Biochemist: The target is a PC4 (transcriptional coactivator p15) C-terminal domain-containing protein from unclassified Elusimicrobiota: MADKVISTFNKNSREKVRVMFTNYQNRDLLDIRACVETDEGLAPTKKGLTISIELIPKLREALEKAEKEIPVKKEEPAPKE

The starting binder is a nanobody: QVQLVESGGGLVQSGDSLRLSCTASGRTSSIFFMGWYRQAPGKRRELVADISNFGIIEYADSVKGRFTISRDNTKDTVYLQMNSLKPEDTAVYYCNASTFPPDIDYWGKGTQVTVSS

The two are predicted to dock like this:
């Protein structure tokens, strides 16, 4: 499988998260990584992980569980008048 | 397989400078990140400095302004210039090289840096 960028989104003012498919020694991998913009495009940093593409469904399930655990910020109800 | 050989450690006085070097050999074509970690007695190994093939550098906050990492890709060698050394910098310094992708870490055996007051 040739390298293919699947998604990018901002991590902070300096970095983006890049999600891409890649291959290493005939193993198809998903790489999720903090990258910085350069004149030649996104450059990877050491902050990231690589997993086999067969593990993507397990990662999706874990992220769904994590999303349900996000704390909800409470606001005081405005008085009605 | 990648082998890493460090040099340049030693015993110095507070305020002195040292320069560490580390040369990678073996299957070095997949190395993307090189850097330095350190471990003092009773502490976890911590990042000191890291540099990518593209020259993206990260430093630990405790060494910013005092240490400078550089890399010679033609020699597969990384350097750490350590200025204004403090007793708190005393540690075993380990060279690290990482592939990408996947992230496989290789470690040197470490070199002792001791800074006396």
């Amino acid at each position: 499988m040739a390298d293919k960028v699947i998604s990018t989104f901002n991590k902070n003012s300096r970095e983006k998260v890049r999600v891409m498919f890649t291959n290493y020694q005939n193993r198809d991998l998903l790489d999720i990584r903090a990258c910085v913009e350069t004149d030649e495009g996104l450059a990877p940093t050491k902050k990231g992980l690589t997993i086999s593409i067969e593990l993507i469904p397990k990662l999706r399930e874990a992220l769904e569980k994590a999303e349900k655990e996000i704390p909800v910020k409470k606001e005081e109800p405005a008085p009605k008048e | 397989q990648v082998q890493l050989v460090e040099s340049g450690g030693g015993l110095v006085q507070s305020g002195d400078s040292l320069r560490l070097s580390c040369t990678a050999s073996g299957r070095t074509s997949s190395i993307f990140f090189m850097g330095w970690y350190r471990q003092a007695p009773g502490k976890r190994r911590e990042l000191v400095a890291d540099i990518s093939n593209f020259g993206i550098i990260e430093y630990a906050d405790s060494v910013k302004g005092r240490f400078t990492i550089s890399r010679d890709n033609t020699k597969d060698t990384v350097y750490l210039q350590m200025n204004s050394l403090k007793p708190e910098d005393t540690a075993v310094y380990y060279c690290n090289a990482s592939t990408f992708p996947p992230d496989i870490d290789y470690w040197g055996k470490g070199t002792q840096v001791t800074v006396s007051s």

Where is the site?

Structural biologist: Numbering each chain sequentially, it covers target strand residues R18, M20, T22, Y24, L29, D31, R33, V36, A43, P44 and T50, and loop residues D3, T38, T45 and K46. All structures and binding effects here are computed rather than measured.

Biochemist: Does the binder hold on more or less avidly with F33Q, in CDR1?

Structural biologist: Less avidly, by prediction. An aromatic ring becomes a polar amide, but neither design docks reliably, so contacts cannot explain it. The start remains our template, the best design so far.

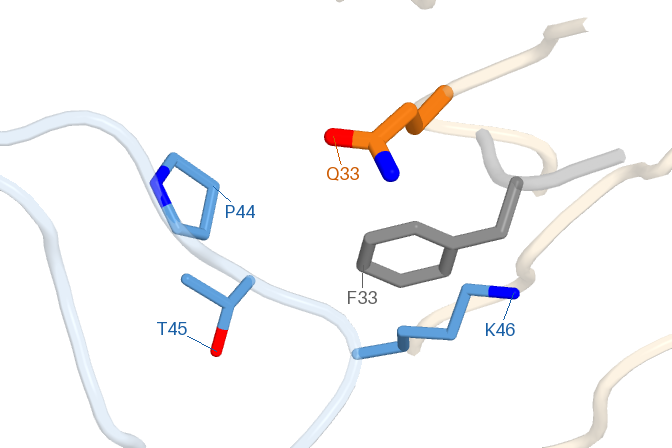
F33Q, with the old side chain gray, the new one orange, and target P44, T45 and K46 blue. Dashes in these pictures mark polar contacts in a single prediction; some don't hold up in repeat predictions, and the text doesn't count them.

Biochemist: Is F33M with D103R, in CDR3, likely to strengthen binding?

Structural biologist: No, predicted binding weakens. The pair removes a ring and reverses a charge, with no dependable pose to interpret.

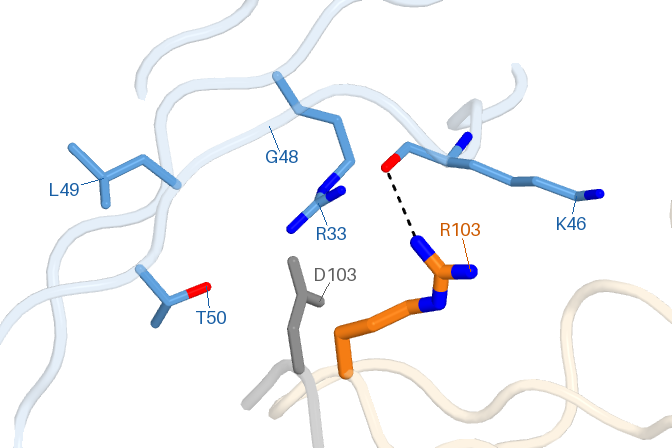
D103R with target R33, K46 and T50.

Biochemist: Does F33Y with P101F, in CDR3, make the binder less sticky?

Structural biologist: Yes, less sticky in the model. Both side chains grow, but placement remains uncertain, as does the cause.

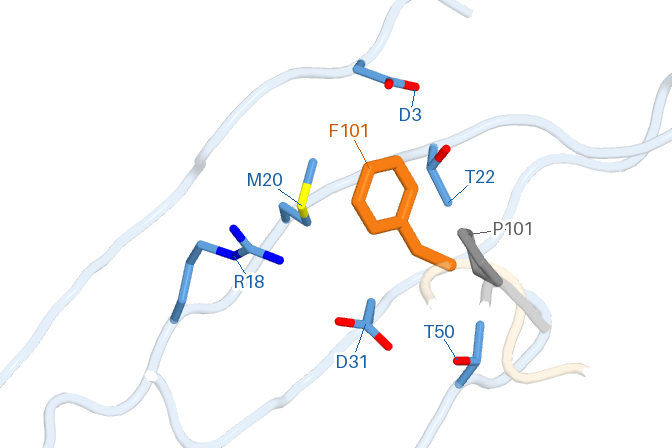
P101F with target M20, T22 and D31.

Biochemist: Does F100Y, in CDR3, bind more or less avidly?

Structural biologist: More avidly, as predicted here, and it becomes the template. A pose now emerges: Y100 hydrogen-bonds to target R18 and D31 and rests against target D31, R33 and P44. Only a hydroxyl is added, so its bonds to those charged residues probably anchor the loop.

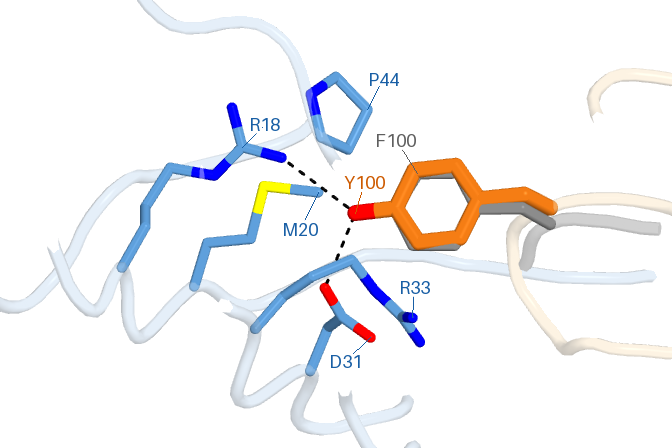
F100Y with target R18, D31, R33 and P44.

Biochemist: Is F33N with P102I likely to strengthen binding?

Structural biologist: No, it is expected to weaken it. In the template, F33 lies against target P44, T45 and K46, and CDR3's P102 against target Y24, L29 and T50. Replacing both leaves no reliable pose, and either mutation could be responsible.

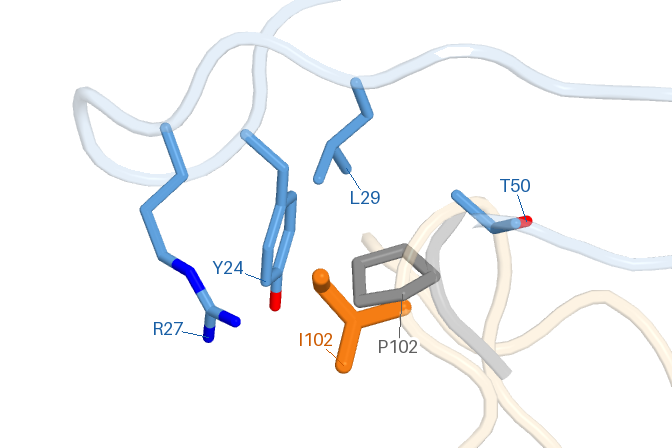
P102I with target Y24, L29 and T50.

Biochemist: With P102Y and D103F, is the binder less sticky?

Structural biologist: Yes, by prediction. Bulky rings replace the compact proline and an aspartate that forms a salt bridge with target R33. Docking becomes uncertain, perhaps through crowding.

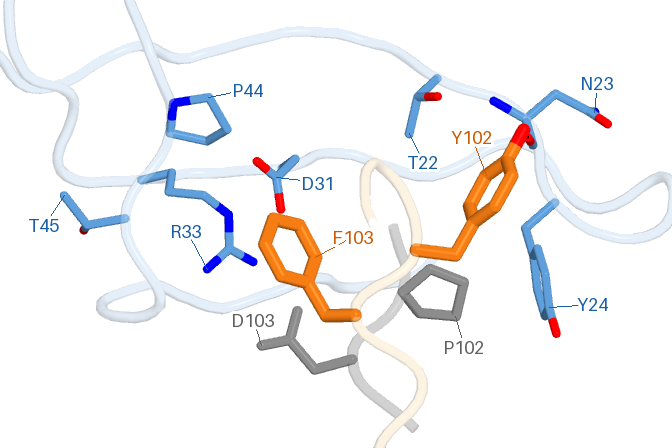
P102Y and D103F with target Y24, D31 and R33.

Biochemist: Is binding more or less avid with F54V, in CDR2?

Structural biologist: More avid in the model, so V54 is kept. F54 has no consistent target contact and valine only grazes target A43, so the contacts explain little.

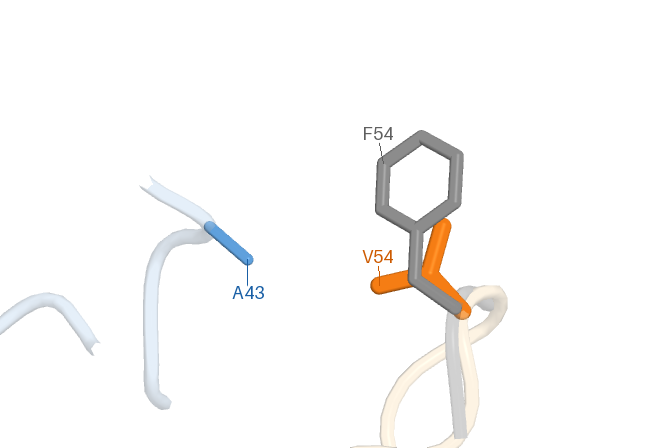
F54V with target A43.

Biochemist: Should E58D, in CDR2, with D103V strengthen binding?

Structural biologist: Yes, predicted binding improves, and both join the template. E58 pairs with target K47 but sits near the like-charged target E15, whereas the shorter D58 has no steady partner. V103 trades the salt bridge to target R33 for packing against target K46. Relieved repulsion or new packing could help, but neither is isolated.

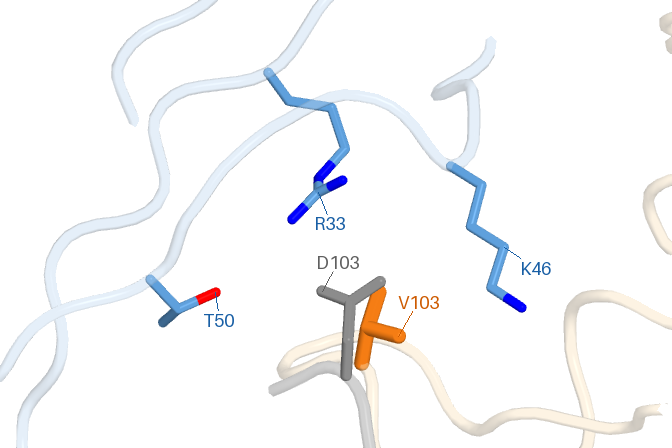
D103V with target R33, K46 and T50.

Biochemist: Do N96D and Y100N, both in CDR3, make it less sticky?

Structural biologist: Yes, far less, as computed. D96 turns a hydrogen bond with target K46 into a salt bridge, and binder I56 gains contact with target V36. But N100 merely brushes target P44, losing the bonds to target R18 and D31. Asparagine is probably too short to replace tyrosine, though N96D may share the blame.

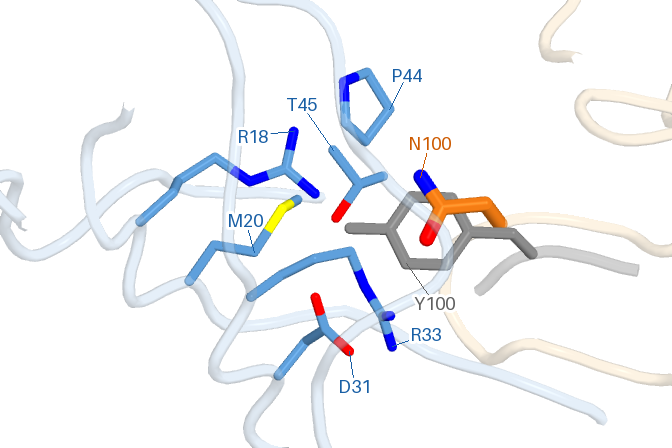
Y100N with target R18, D31, R33 and P44.

Biochemist: Does P102Y with I104Y bind more or less avidly?

Structural biologist: Less avidly, the model suggests. Y102 keeps target Y24 but loses target L29 and T50, while Y104 loses isoleucine's contact with that same Y24. Binder V103 also leaves target K46, although binder S98 and P101 gain contacts. This stretch of CDR3 may fit best with smaller side chains.

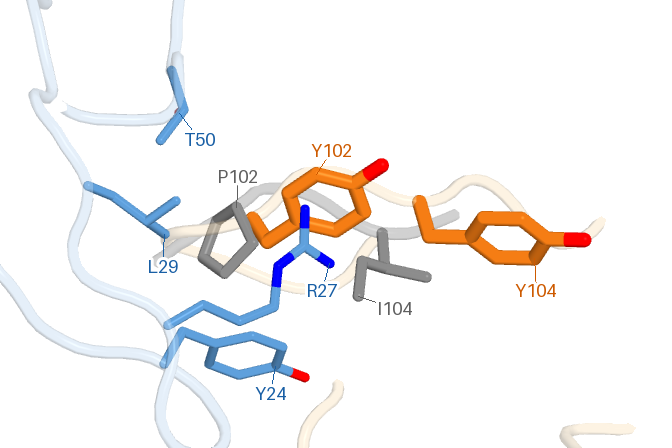
P102Y and I104Y with target Y24, L29 and T50.

Biochemist: Is P101T likely to strengthen binding?

Structural biologist: No, it is predicted to weaken it greatly. Threonine keeps proline's contact with target T22 and adds target D31, but binder Y100 loses its hydrogen bonds to target R18 and D31. Proline's rigid backbone probably holds its neighbor in position.

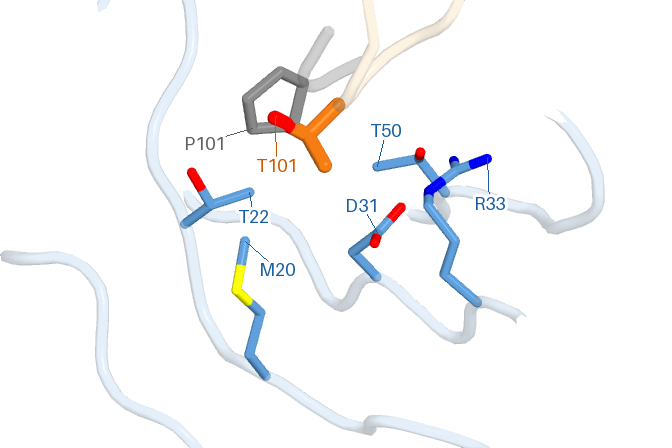
P101T with target M20, T22 and D31.

Biochemist: Does F32L, in CDR1, leave the binder less sticky?

Structural biologist: Yes, much less, by prediction. Leucine touches target P44 as phenylalanine does, but binder F33, I56 and V103 lose packing, even as binder D50 and S98 gain bonds to target K46. The flat ring may help seat the wider interface.

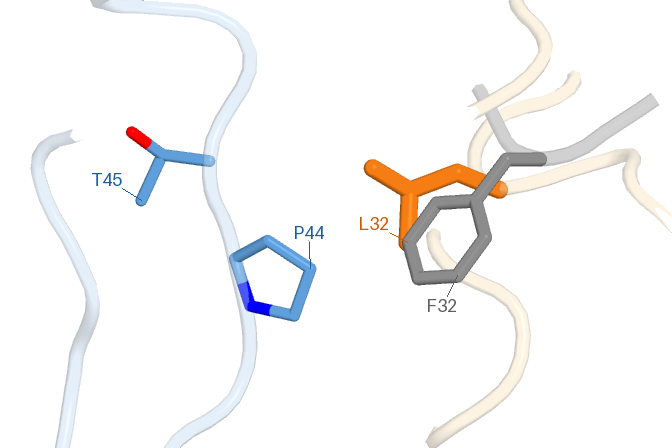
F32L with target P44 and T45.

Biochemist: Does F33Q with S98K, in CDR3, bind more or less avidly?

Structural biologist: More avidly in the model, making this the template. Q33 keeps target K46 but gives up target P44 and T45. K98 lies against target K46, which serine only grazes. Binder F32 spreads onto target T45 and K46, and binder D50 forms a salt bridge with that lysine, while binder Y37 and N96 lose their hydrogen bonds to it. F33Q alone fares worse in the starting design, so its effect may depend on context, and neither mutation earns sole credit.

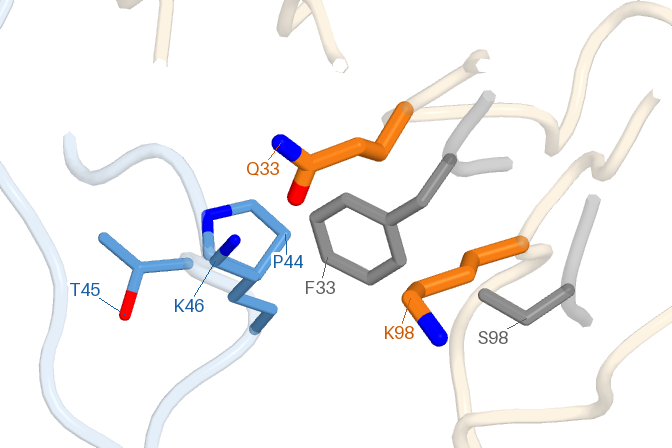
F33Q and S98K with target P44, T45 and K46.

Biochemist: Would F32G strengthen binding?

Structural biologist: No, predicted binding falls sharply. Glycine removes the ring covering target P44, T45 and K46, and no trustworthy pose remains, suggesting that this packing matters.

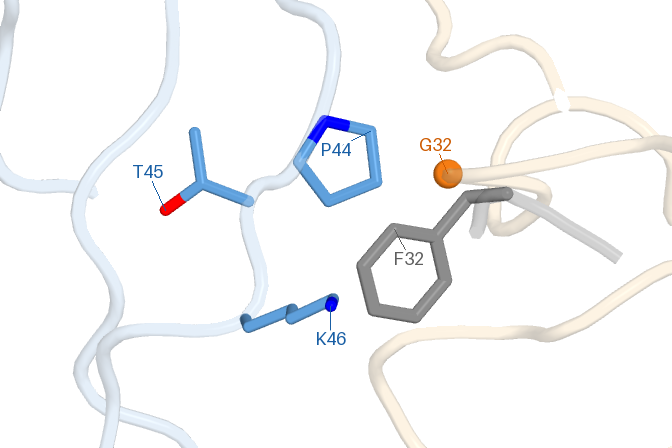
F32G with target P44, T45 and K46.

Biochemist: Is the binder less sticky with K98Y and P101F?

Structural biologist: Yes, far less, as modelled. The template's K98 meets target K46, and its P101 meets target M20 and T22. With aromatics at both positions, placement becomes uncertain. Losing proline may again unsettle CDR3, but K98Y could contribute.

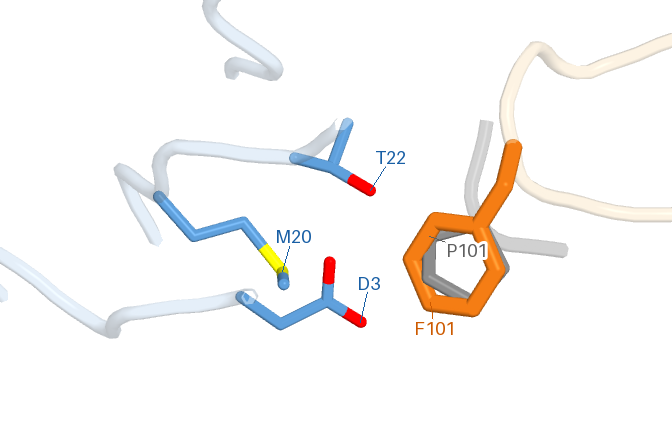
P101F with target D3, M20 and T22.

Biochemist: Does F32W bind more or less avidly?

Structural biologist: Far less avidly, by prediction. Tryptophan retains contact with target P44, T45 and K46 and adds a hydrogen bond to that proline's backbone. The contacts do not explain the loss.

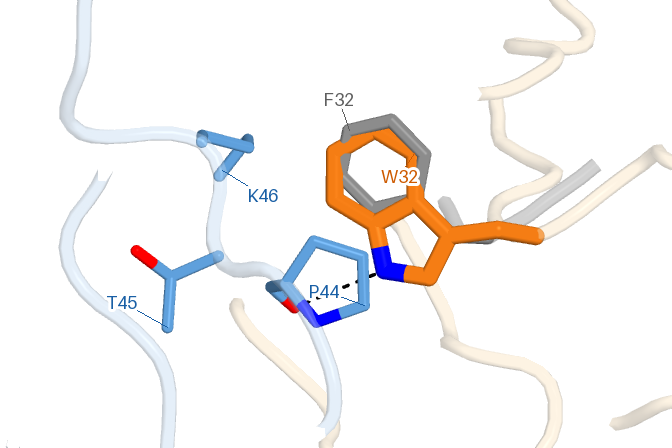
F32W with target P44, T45 and K46.

Biochemist: Is D50S, in CDR2, with Y100L likely to strengthen binding?

Structural biologist: No, much weaker binding is expected, with no reliable pose. Serine lacks the charge that pairs with target K46, and leucine's side chain cannot hydrogen-bond to target R18 and D31. Either loss could matter.

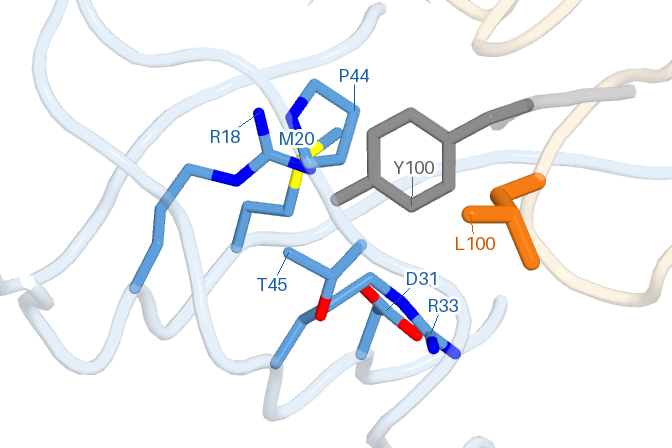
Y100L with target R18, M20, D31 and R33.

Biochemist: Does F32Q make it less sticky?

Structural biologist: Yes, far less in the model. Glutamine only skims target P44, where phenylalanine covers target P44 through K46. Binder K98 leaves target K46, while binder Y100 picks up target T45 and K46 but loses its bonds to target R18 and D31. The CDR1 ring thus seems to support CDR3's placement.

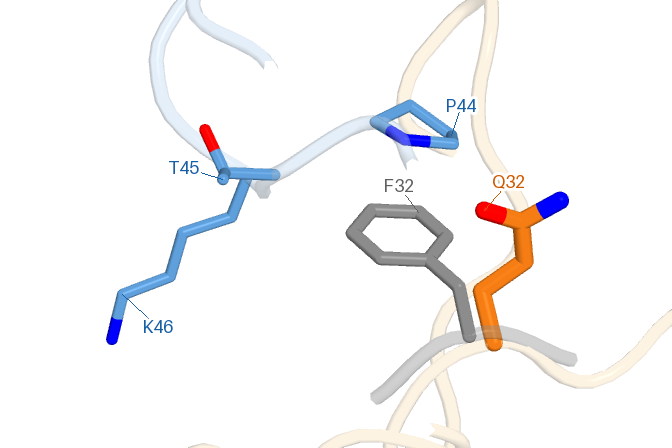
F32Q with target P44, T45 and K46.

Biochemist: Which design is best overall?

Structural biologist: The one carrying F33Q, F54V, E58D, S98K, F100Y and D103V. It is predicted to bind far better than the start, with moderate confidence in its interface.

Its sequence is: QVQLVESGGGLVQSGDSLRLSCTASGRTSSIFQMGWYRQAPGKRRELVADISNVGIIDYADSVKGRFTISRDNTKDTVYLQMNSLKPEDTAVYYCNAKTYPPVIDYWGKGTQVTVSS

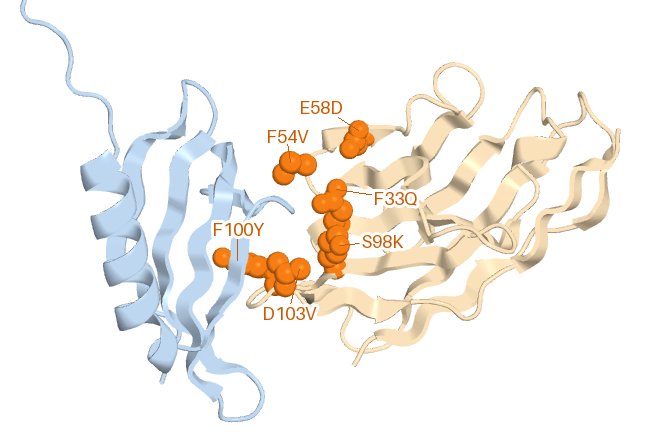
The final complex, with the target pale blue, the binder pale orange, and side chains that differ from the start as orange spheres.

Biochemist: What does this target want from a binder?

Structural biologist: The predictions favor tyrosine at binder position 100, its hydroxyl reaching target R18 and D31 and its ring lying against target M20, R33 and P44. They favor the compact, nonpolar run that follows it: P101, P102 and I104 across target M20, T22, Y24 and L29, with V103 against target R33.

They also favor phenylalanine at binder position 32, over target P44 through K46. In the final model, that lysine is surrounded by packing from binder Q33 and K98 and salt bridges from binder D50 and D58, though their separate contributions are unresolved.

The predictions disfavor replacing binder F32, even with a larger ring, giving up Y100's hydrogen bonds, or exchanging the CDR3 prolines. A new contact is no assurance of improvement, particularly when it comes at a neighbor's expense.